# Side-chain substitutions in a minibinder against the Obg domain

The target is the Obg domain of the GTPase Obg from Leptospira biflexa serovar Patoc.

Target sequence: SGFIDEVPIQIRAGHGGAGSVHFHKEKFVEFGGPDGGDGGKGGDVIFLAEGRMMTLENYLPDRMYAAQDGEPGLGQNRNGKNGEDLILKVPVGTQIIDSVTMELIYDFNHDGESFTIATGGRGGKGNTFFKTSVQQAPRYSQPGEEGGAFSLILELKLL

Starting binder sequence: MKEDYDLDKPEGQMEFLADLVLLETGSKEKAEEFKKEYLKLMEKYKNDKFEYFSKMHELFQKFIQ

Predicted starting complex, target first:
């Protein structure tokens, strides 16, 4: 038989960046149209099973592991940069358990197996997106979407 | 058109867009119908500001075509 190595952690995917409210300026024109770009997507949190990894000792109990937020949109219709994904490596044989419900979320059985536990939030649309034939100069934009968050228990059975 | 809509709040956004519906269509009936539908989406998405803005825009486009 083996023993169980387990660690409670918290994870949070990145938030999406807010869309921009921005207006371009043109020479000899009193009012330019909207040119606010979209926010970037927040980063995902992804678990990756690694066969060479033998314990969960690199995880700190109750620590928050967060992916990067997306950046806000910019003028000139430039989108904000996407946040980087967070890759959390675990040994083969690790189970991911939701610590609030105590339900099994995922069970890693094979080297190289990956599972996205939380997706980053979508970037919000800039004011350019909201332009219509009637509203040609929107003064609002969409906020970014929040990334998913979970309280987890990582549980490894050692043989 | 009013000059002091509170566009930071859903209620102000609704009033502004409803007035644009009235201006574009010439119909008080359509503007009031828009407000009724807008109130439904405000309640449905009160805890999801991302979807609120998407659905608000879709609704407005539907009423001004």
């Amino acid at each position: 038989s083996g023993f169980i190595d387990e660690v409670p952690i918290q994870i949070r995917a990145g938030h999406g960046g807010a869309g921009s409210v921005h207006f371009h300026k043109e020479k000899f024109v009193e009012f330019g149209g909207p040119d606010g770009g979209d926010g970037g997507k927040g980063g995902d949190v992804i678990f990756l099973a690694e066969g060479r990894m033998m314990t969960l000792e690199n995880y700190l109990p109750d620590r928050m592991y967060a992916a990067q937020d997306g950046e806000p949109g910019l003028g000139q219709n430039r989108n904000g940069k996407n946040g980087e994904d967070l890759i959390l490596k675990v040994p083969v044989g690790t189970q991911i358990i939701d610590s609030v419900t105590m339900e099994l979320i995922y069970d890693f059985n094979h080297d190289g197996e990956s599972f996205t536990i939380a997706t980053g939030g979508r970037g919000g649309k800039g004011n350019t997106f909201f332009k219509t034939s009637v509203q040609q100069a929107p003064r609002y934009s969409q906020p970014g979407e929040e990334g998913g968050a979970f309280s987890l228990i990582l549980e490894l059975k050692l043989l | 058109m009013k000059e002091d809509y509170d566009l930071d709040k859903p209620e102000g956004q609704m009033e502004f867009l409803a007035d644009l519906v009235l201006l574009e269509t010439g119909s008080k009936e359509k503007a009031e119908e828009f407000k009724k539908e807008y109130l439904k989406l405000m309640e449905k998405y009160k805890n999801d500001k991302f979807e609120y803005f998407s659905k608000m825009h879709e609704l407005f486009q539907k009423f001004i075509q």

All structures described here are computed models of the binder with its target, and the binding outcomes are predicted from them rather than measured.

## Helix 3 and neighbouring positions on helix 1

The first candidate carries F50Y and Q61M, both in the binder's helix 3, and its predicted affinity is essentially unchanged. Like the original phenylalanine, Tyr50 lies against target Arg122, Gln142, Gly144 and Glu145, and it adds a hydrogen bond to the backbone of Gly123. Met61 meets target Thr132 more fully than glutamine does, while binder His57 loses its hydrogen bond to the backbone of target Phe129. These changes may offset one another, or each may matter little. The starting design remains the parent sequence.

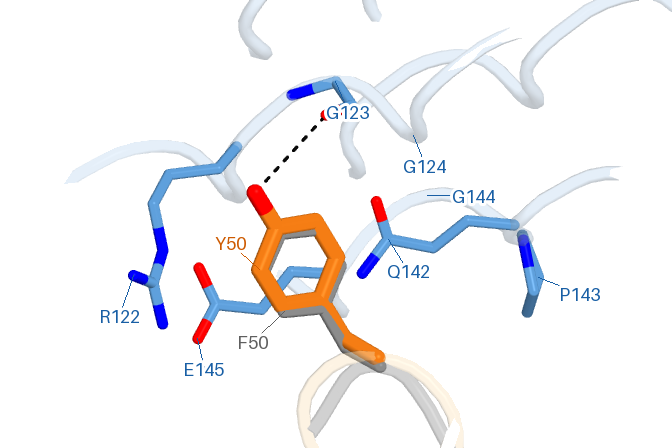
F50Y beside target Arg122, Gly123 and Gln142, with the old side chain in gray, the new one in orange and target residues in blue. Throughout, dashed lines are the polar contacts of just the one model drawn; the description keeps to bonds found in a majority of the models.

With K49R and F53L in helix 3, predicted binding is much weaker. Binder Phe53 contacts target Phe130, Tyr140, Ser141, Gln142 and Pro143, whereas leucine reaches only Gln142 and Pro143. Arg49 gains contact with target Pro143, and the His57 hydrogen bond again disappears. Losing the ring that meets the target's aromatic side chains is a likely cause, although the substitutions are not tested separately.

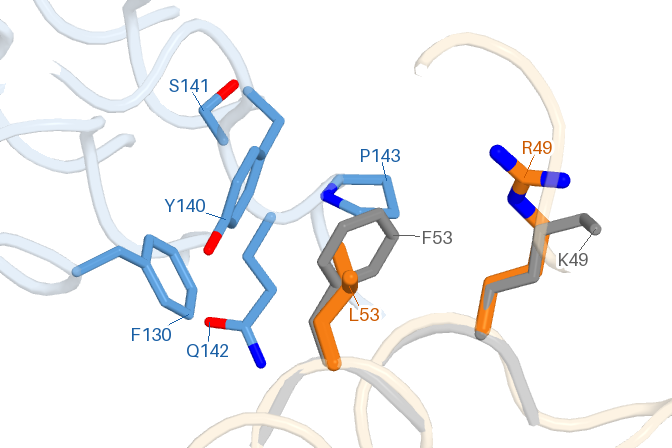
F53L and K49R with target Phe130, Tyr140, Gln142 and Pro143.

Combining F50L and F60V in the same helix sharply decreases predicted affinity. In the parent sequence, Phe50 rests against the target around Arg122 and Gln142, and Phe60 covers target Thr132 and Val134. The candidate cannot be placed reliably, so its contacts are unknown. Smaller aliphatic side chains may cover these patches poorly, but either substitution could be responsible.

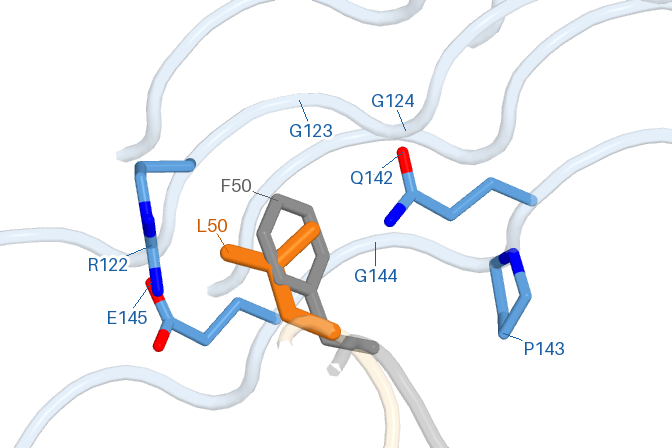
F50L superimposed on the parent's binding geometry, near target Arg122, Gln142 and Glu145.

The next candidate pairs L17A in helix 1 with F53E, and it is predicted to bind far more weakly. Binder Leu17 only grazes target Tyr140, while Phe53 is extensively engaged. No dependable complex emerges after the change. A carboxylate is plausibly a poor partner for target Phe130 and Tyr140, and alanine might also loosen the binder's own packing.

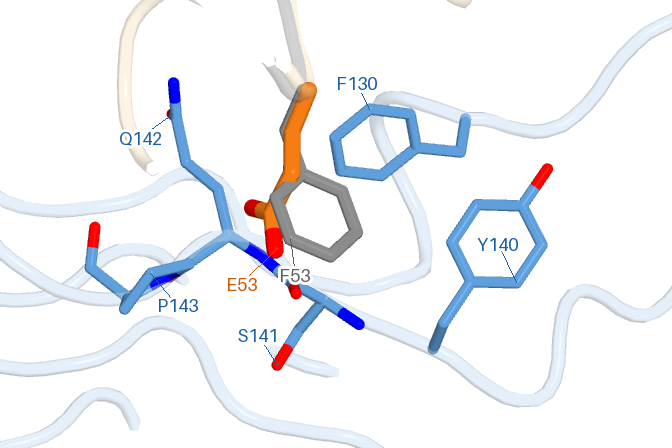
F53E overlaid on the parent complex, among target Phe130, Tyr140 and Pro143.

Q61E, late in helix 3, leaves predicted affinity about where it was. Glutamine and glutamate both make only marginal contact with target Thr132, which suggests a peripheral position that tolerates a negative charge. The substitution is not carried forward.

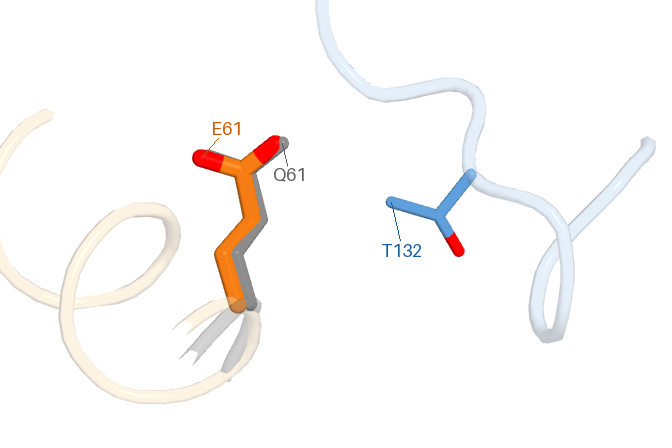
Q61E next to target Thr132.

Predicted affinity falls steeply when L20F in helix 1 accompanies M56Q in helix 3. The parent sequence sets Leu20 against target Val134 and Met56 against target Tyr140, but the candidate's placement is uncertain. Phenylalanine may be too bulky for the first site, or glutamine too polar for the second.

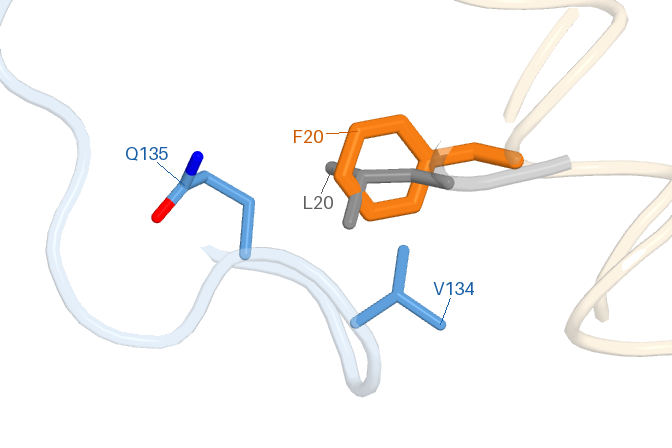
L20F beside target Val134 and Gln135.

## The aromatic patch at target Phe130 and Tyr140

F53R alone makes predicted binding weaker. Arginine still reaches target Phe130, Tyr140, Ser141 and Gln142 and forms a hydrogen bond to the Ser141 backbone, but it gives up Pro143. Elsewhere, binder Leu7 comes against target Arg139, and His57 loses its hydrogen bond to target Phe129. The added polar contact apparently does not compensate for replacing a neutral ring with a flexible, charged chain.

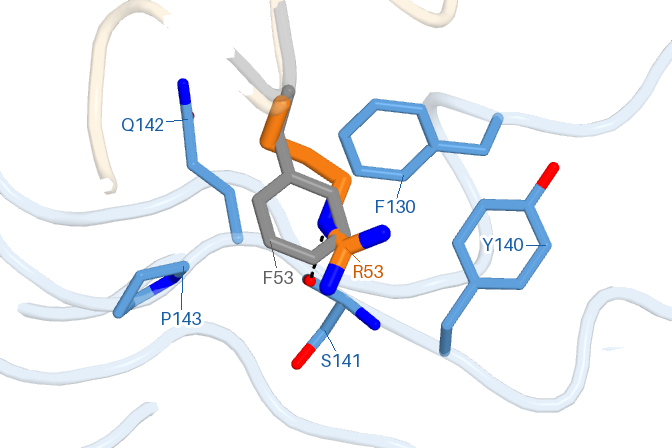
F53R with target Phe130, Tyr140, Ser141 and Pro143.

When L7D, in a binder loop, is combined with F53Y, predicted affinity increases. Tyr53 preserves the ring and its contacts with target Phe130, Tyr140, Gln142 and Pro143, though not Ser141. Leu7 has no persistent target partner in the parent sequence, whereas Asp7 just reaches target Arg139. Attraction between those opposite charges may contribute, as may the tyrosine, but the modest contact changes do not settle which. This candidate becomes the parent sequence.

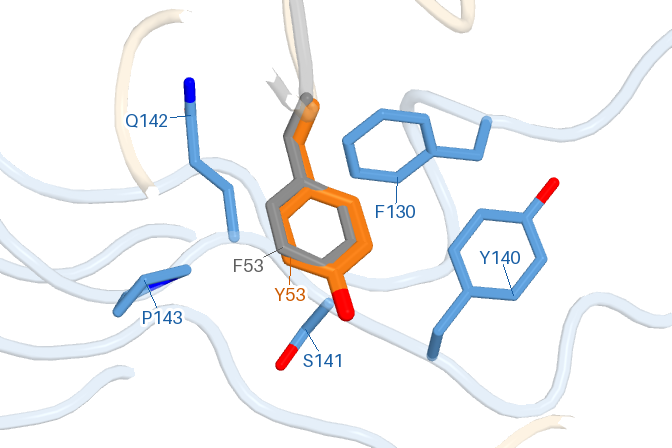
F53Y among target Phe130, Tyr140, Gln142 and Pro143.

## The surfaces around target Val134, Gln135 and Gln142

The helix 1 substitution E24M produces a large decrease in predicted affinity. Binder Glu24 lies against target Val134, a neighbour that might seem to suit methionine, yet the candidate yields no trustworthy bound arrangement. The parent's contact does not explain so large an effect.

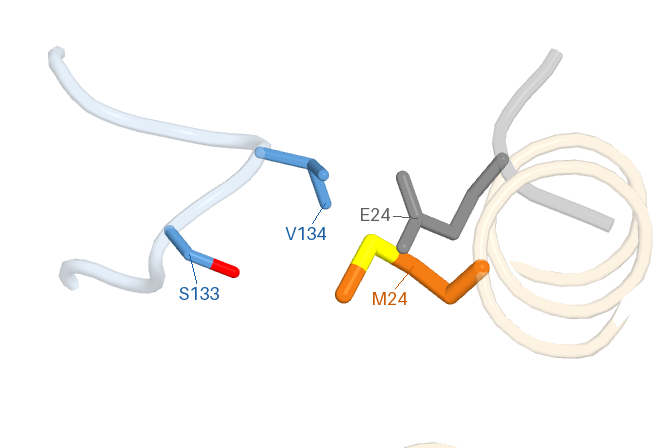
E24M near target Ser133 and Val134.

A candidate bearing F50H and S54I in helix 3 has far weaker predicted binding. Both original residues engage target Gln142, Ser54 through a hydrogen bond and Phe50 through packing and a backbone hydrogen bond. The new complex is too uncertain to interpret. Isoleucine has no hydroxyl, and histidine is smaller and more polar than phenylalanine, so either could undermine this site.

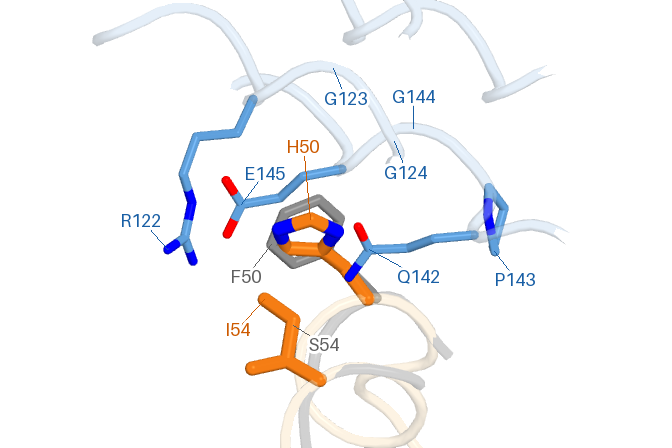
F50H and S54I mapped onto the parent's binding geometry, with target Arg122, Gln142 and Glu145.

With F16Y in helix 1, predicted binding is stronger. Binder Phe16 already lies against target Gln135, and tyrosine keeps that contact while adding a hydrogen bond to the same residue. Because the substitution adds only a hydroxyl, the gain can reasonably be attributed to giving the glutamine a polar partner without sacrificing the ring. Tyr16 joins Asp7 and Tyr53 in the parent sequence.

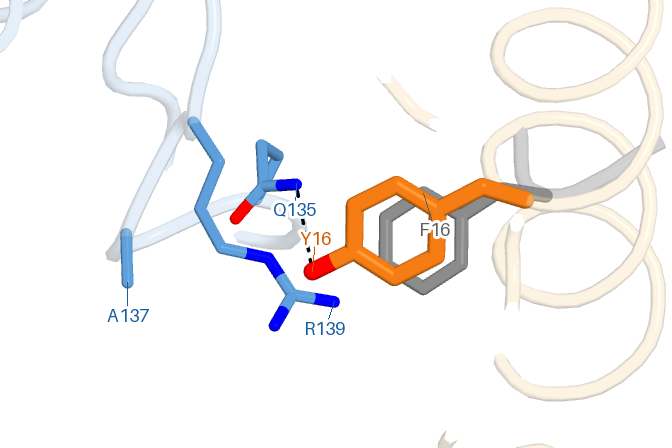
F16Y with target Gln135, Ala137 and Arg139.

## Target Tyr140 and the flanking contacts

Q13V, also in helix 1, decreases predicted affinity. Binder Gln13 merely brushes target Tyr140, and valine contacts it more fully, so the target contacts do not account for the result. One possibility is that β-branched valine suits the helix less well than glutamine.

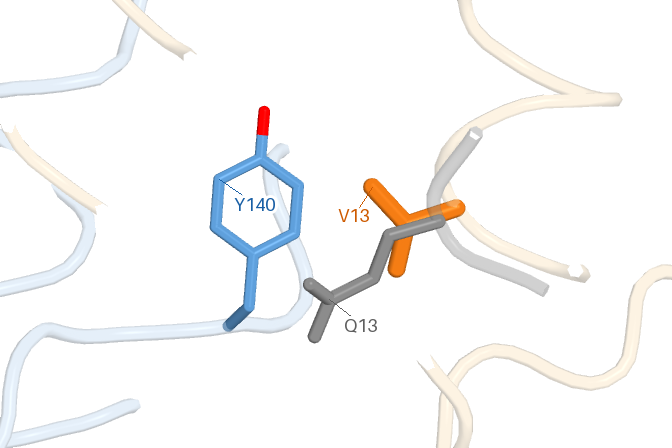
Q13V beside target Tyr140.

Together, D7E in the loop and M56Y in helix 3 greatly weaken predicted binding. In the model of the current parent sequence, Asp7 forms a salt bridge with target Arg139, and Met56 leans on target Tyr140. The candidate has no well-defined position on the target. Glutamate keeps the charge but alters its reach, while tyrosine puts a rigid ring in place of a flexible chain, and either could spoil the fit.

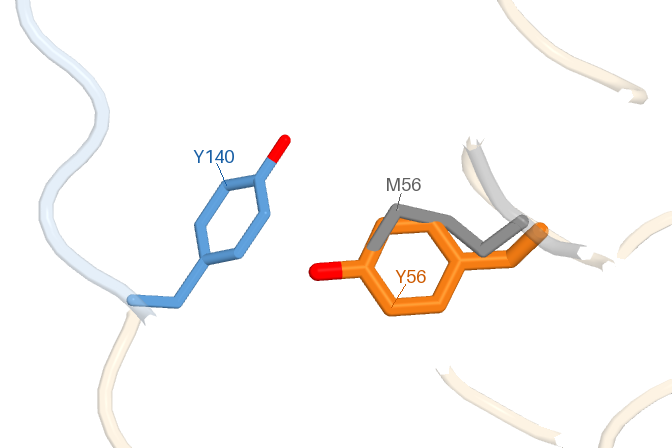
M56Y next to target Tyr140.

Introducing Y16A in helix 1 and Y53H in helix 3 lowers predicted affinity by a wide margin. Alanine removes the ring and hydroxyl that engage target Gln135, and histidine offers a smaller, more polar ring to target Phe130 and Tyr140. Both changes could be costly, but they are not separated here, and the modelled complex is unreliable.

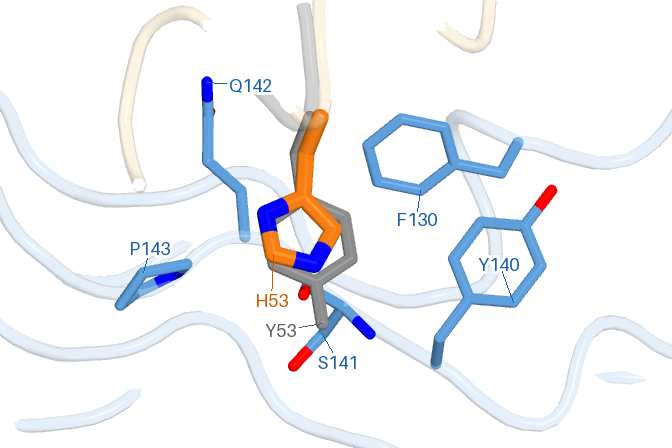
Y53H with target Phe130, Tyr140 and Pro143.

Predicted binding is weaker after L20V in helix 1. Leu20 touches both Val134 and Gln135 of the target in the current parent, while the shorter valine retains only Val134. Binder Gln13 gains contact with target Tyr140, without making up the difference. The position appears to benefit from the reach of leucine, and perhaps from its greater helix propensity.

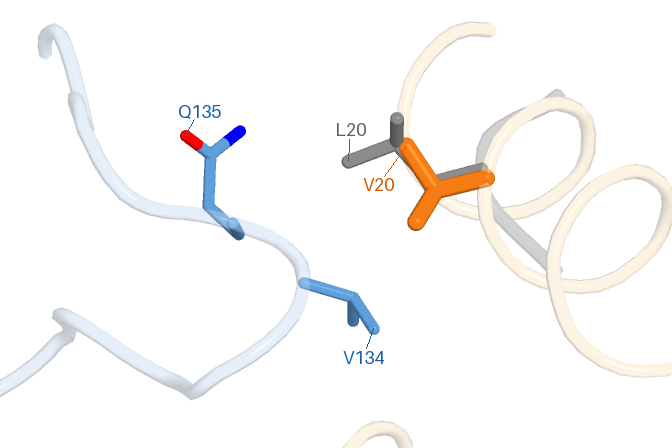
L20V alongside target Val134 and Gln135.

The pairing of E24D in helix 1 with F50H in helix 3 brings a steep decrease in predicted affinity. Aspartate shortens the side chain that meets target Val134, and histidine changes the ring facing target Arg122, Gln142 and Glu145. No credible arrangement is obtained from which to read new contacts. Both candidates containing His50 fare very poorly, which casts suspicion on it, although each carries another substitution.

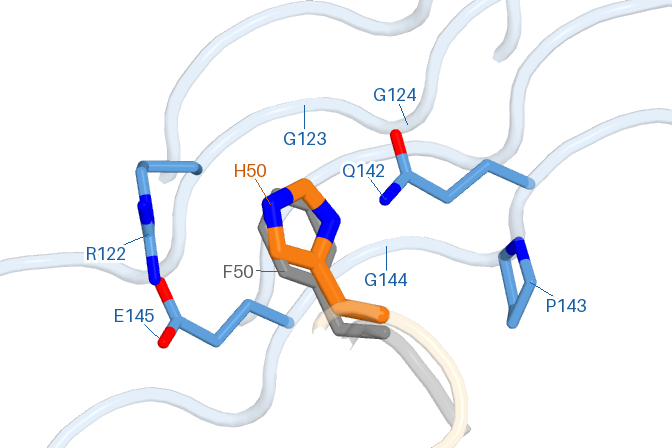
F50H overlaid on the parent complex, near target Arg122, Gln142 and Glu145.

M56L in helix 3 makes predicted binding much weaker. Binder Met56 rests against target Tyr140, whereas leucine maintains no consistent contact with the target. Hydrophobicity alone therefore seems insufficient, and the long, unbranched methionine probably reaches a surface that leucine cannot. A need for this shape and nonpolar character would also fit the paired candidates containing Gln56 or Tyr56.

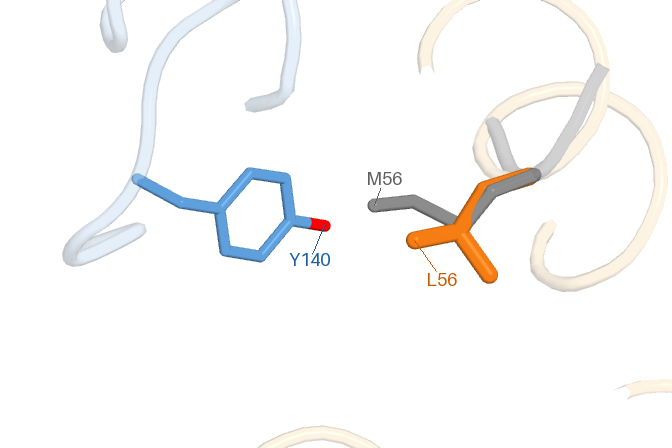
M56L beside target Tyr140.

## The interface as a whole

The best design overall carries L7D, F16Y and F53Y. Its predicted binding is much stronger than that of the starting design, and its interface is modelled with confidence.

Final binder sequence: MKEDYDDDKPEGQMEYLADLVLLETGSKEKAEEFKKEYLKLMEKYKNDKFEYYSKMHELFQKFIQ

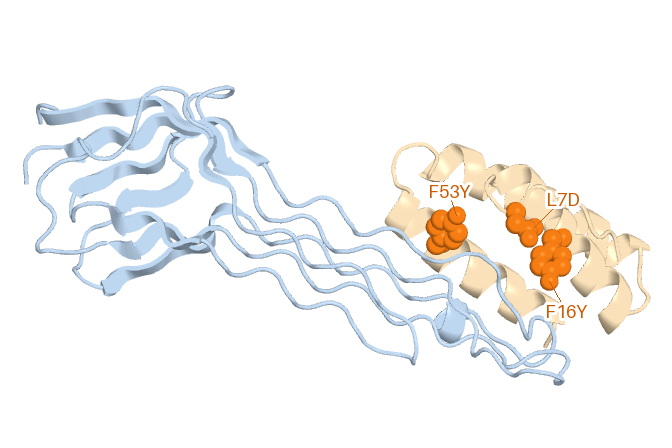
The whole final complex, with the target in pale blue, the binder in pale orange and the side chains that differ from the start as orange spheres.

On binder helix 3, the predictions favor a six-membered aromatic ring at position 53, facing target Phe130, Tyr140 and Pro143, and methionine at position 56 against Tyr140. They also favor keeping Phe50 and the hydrogen-bonding Ser54 at target Gln142, and Phe60 over Thr132, Val134 and Gln135, although that evidence comes from paired substitutions. Tyrosine appears tolerable at position 50, and position 61 is permissive. Binder Glu51 forms a salt bridge with target Arg122, His57 meets Phe129 and Phe130, and Ile64 meets Thr132 and Val134, but these binder positions are never varied.

On helix 1, the predictions favor tyrosine at position 16, which gives target Gln135 both a ring and a hydrogen bond, together with leucine at 20 and glutamate at 24 beside target Val134. In the loop, Asp7 complements target Arg139, though its benefit is not separated from that of Tyr53.

The single substitutions to avoid are arginine at 53, leucine at 56, methionine at 24 and valine at 13 or 20, and the paired results also argue against shrinking the aromatic residues. Added hydrophobicity or closer contact does not in itself increase predicted affinity. For this target, the predictions favor preserving the existing rings and side-chain reach while adding polar groups where the target offers a partner.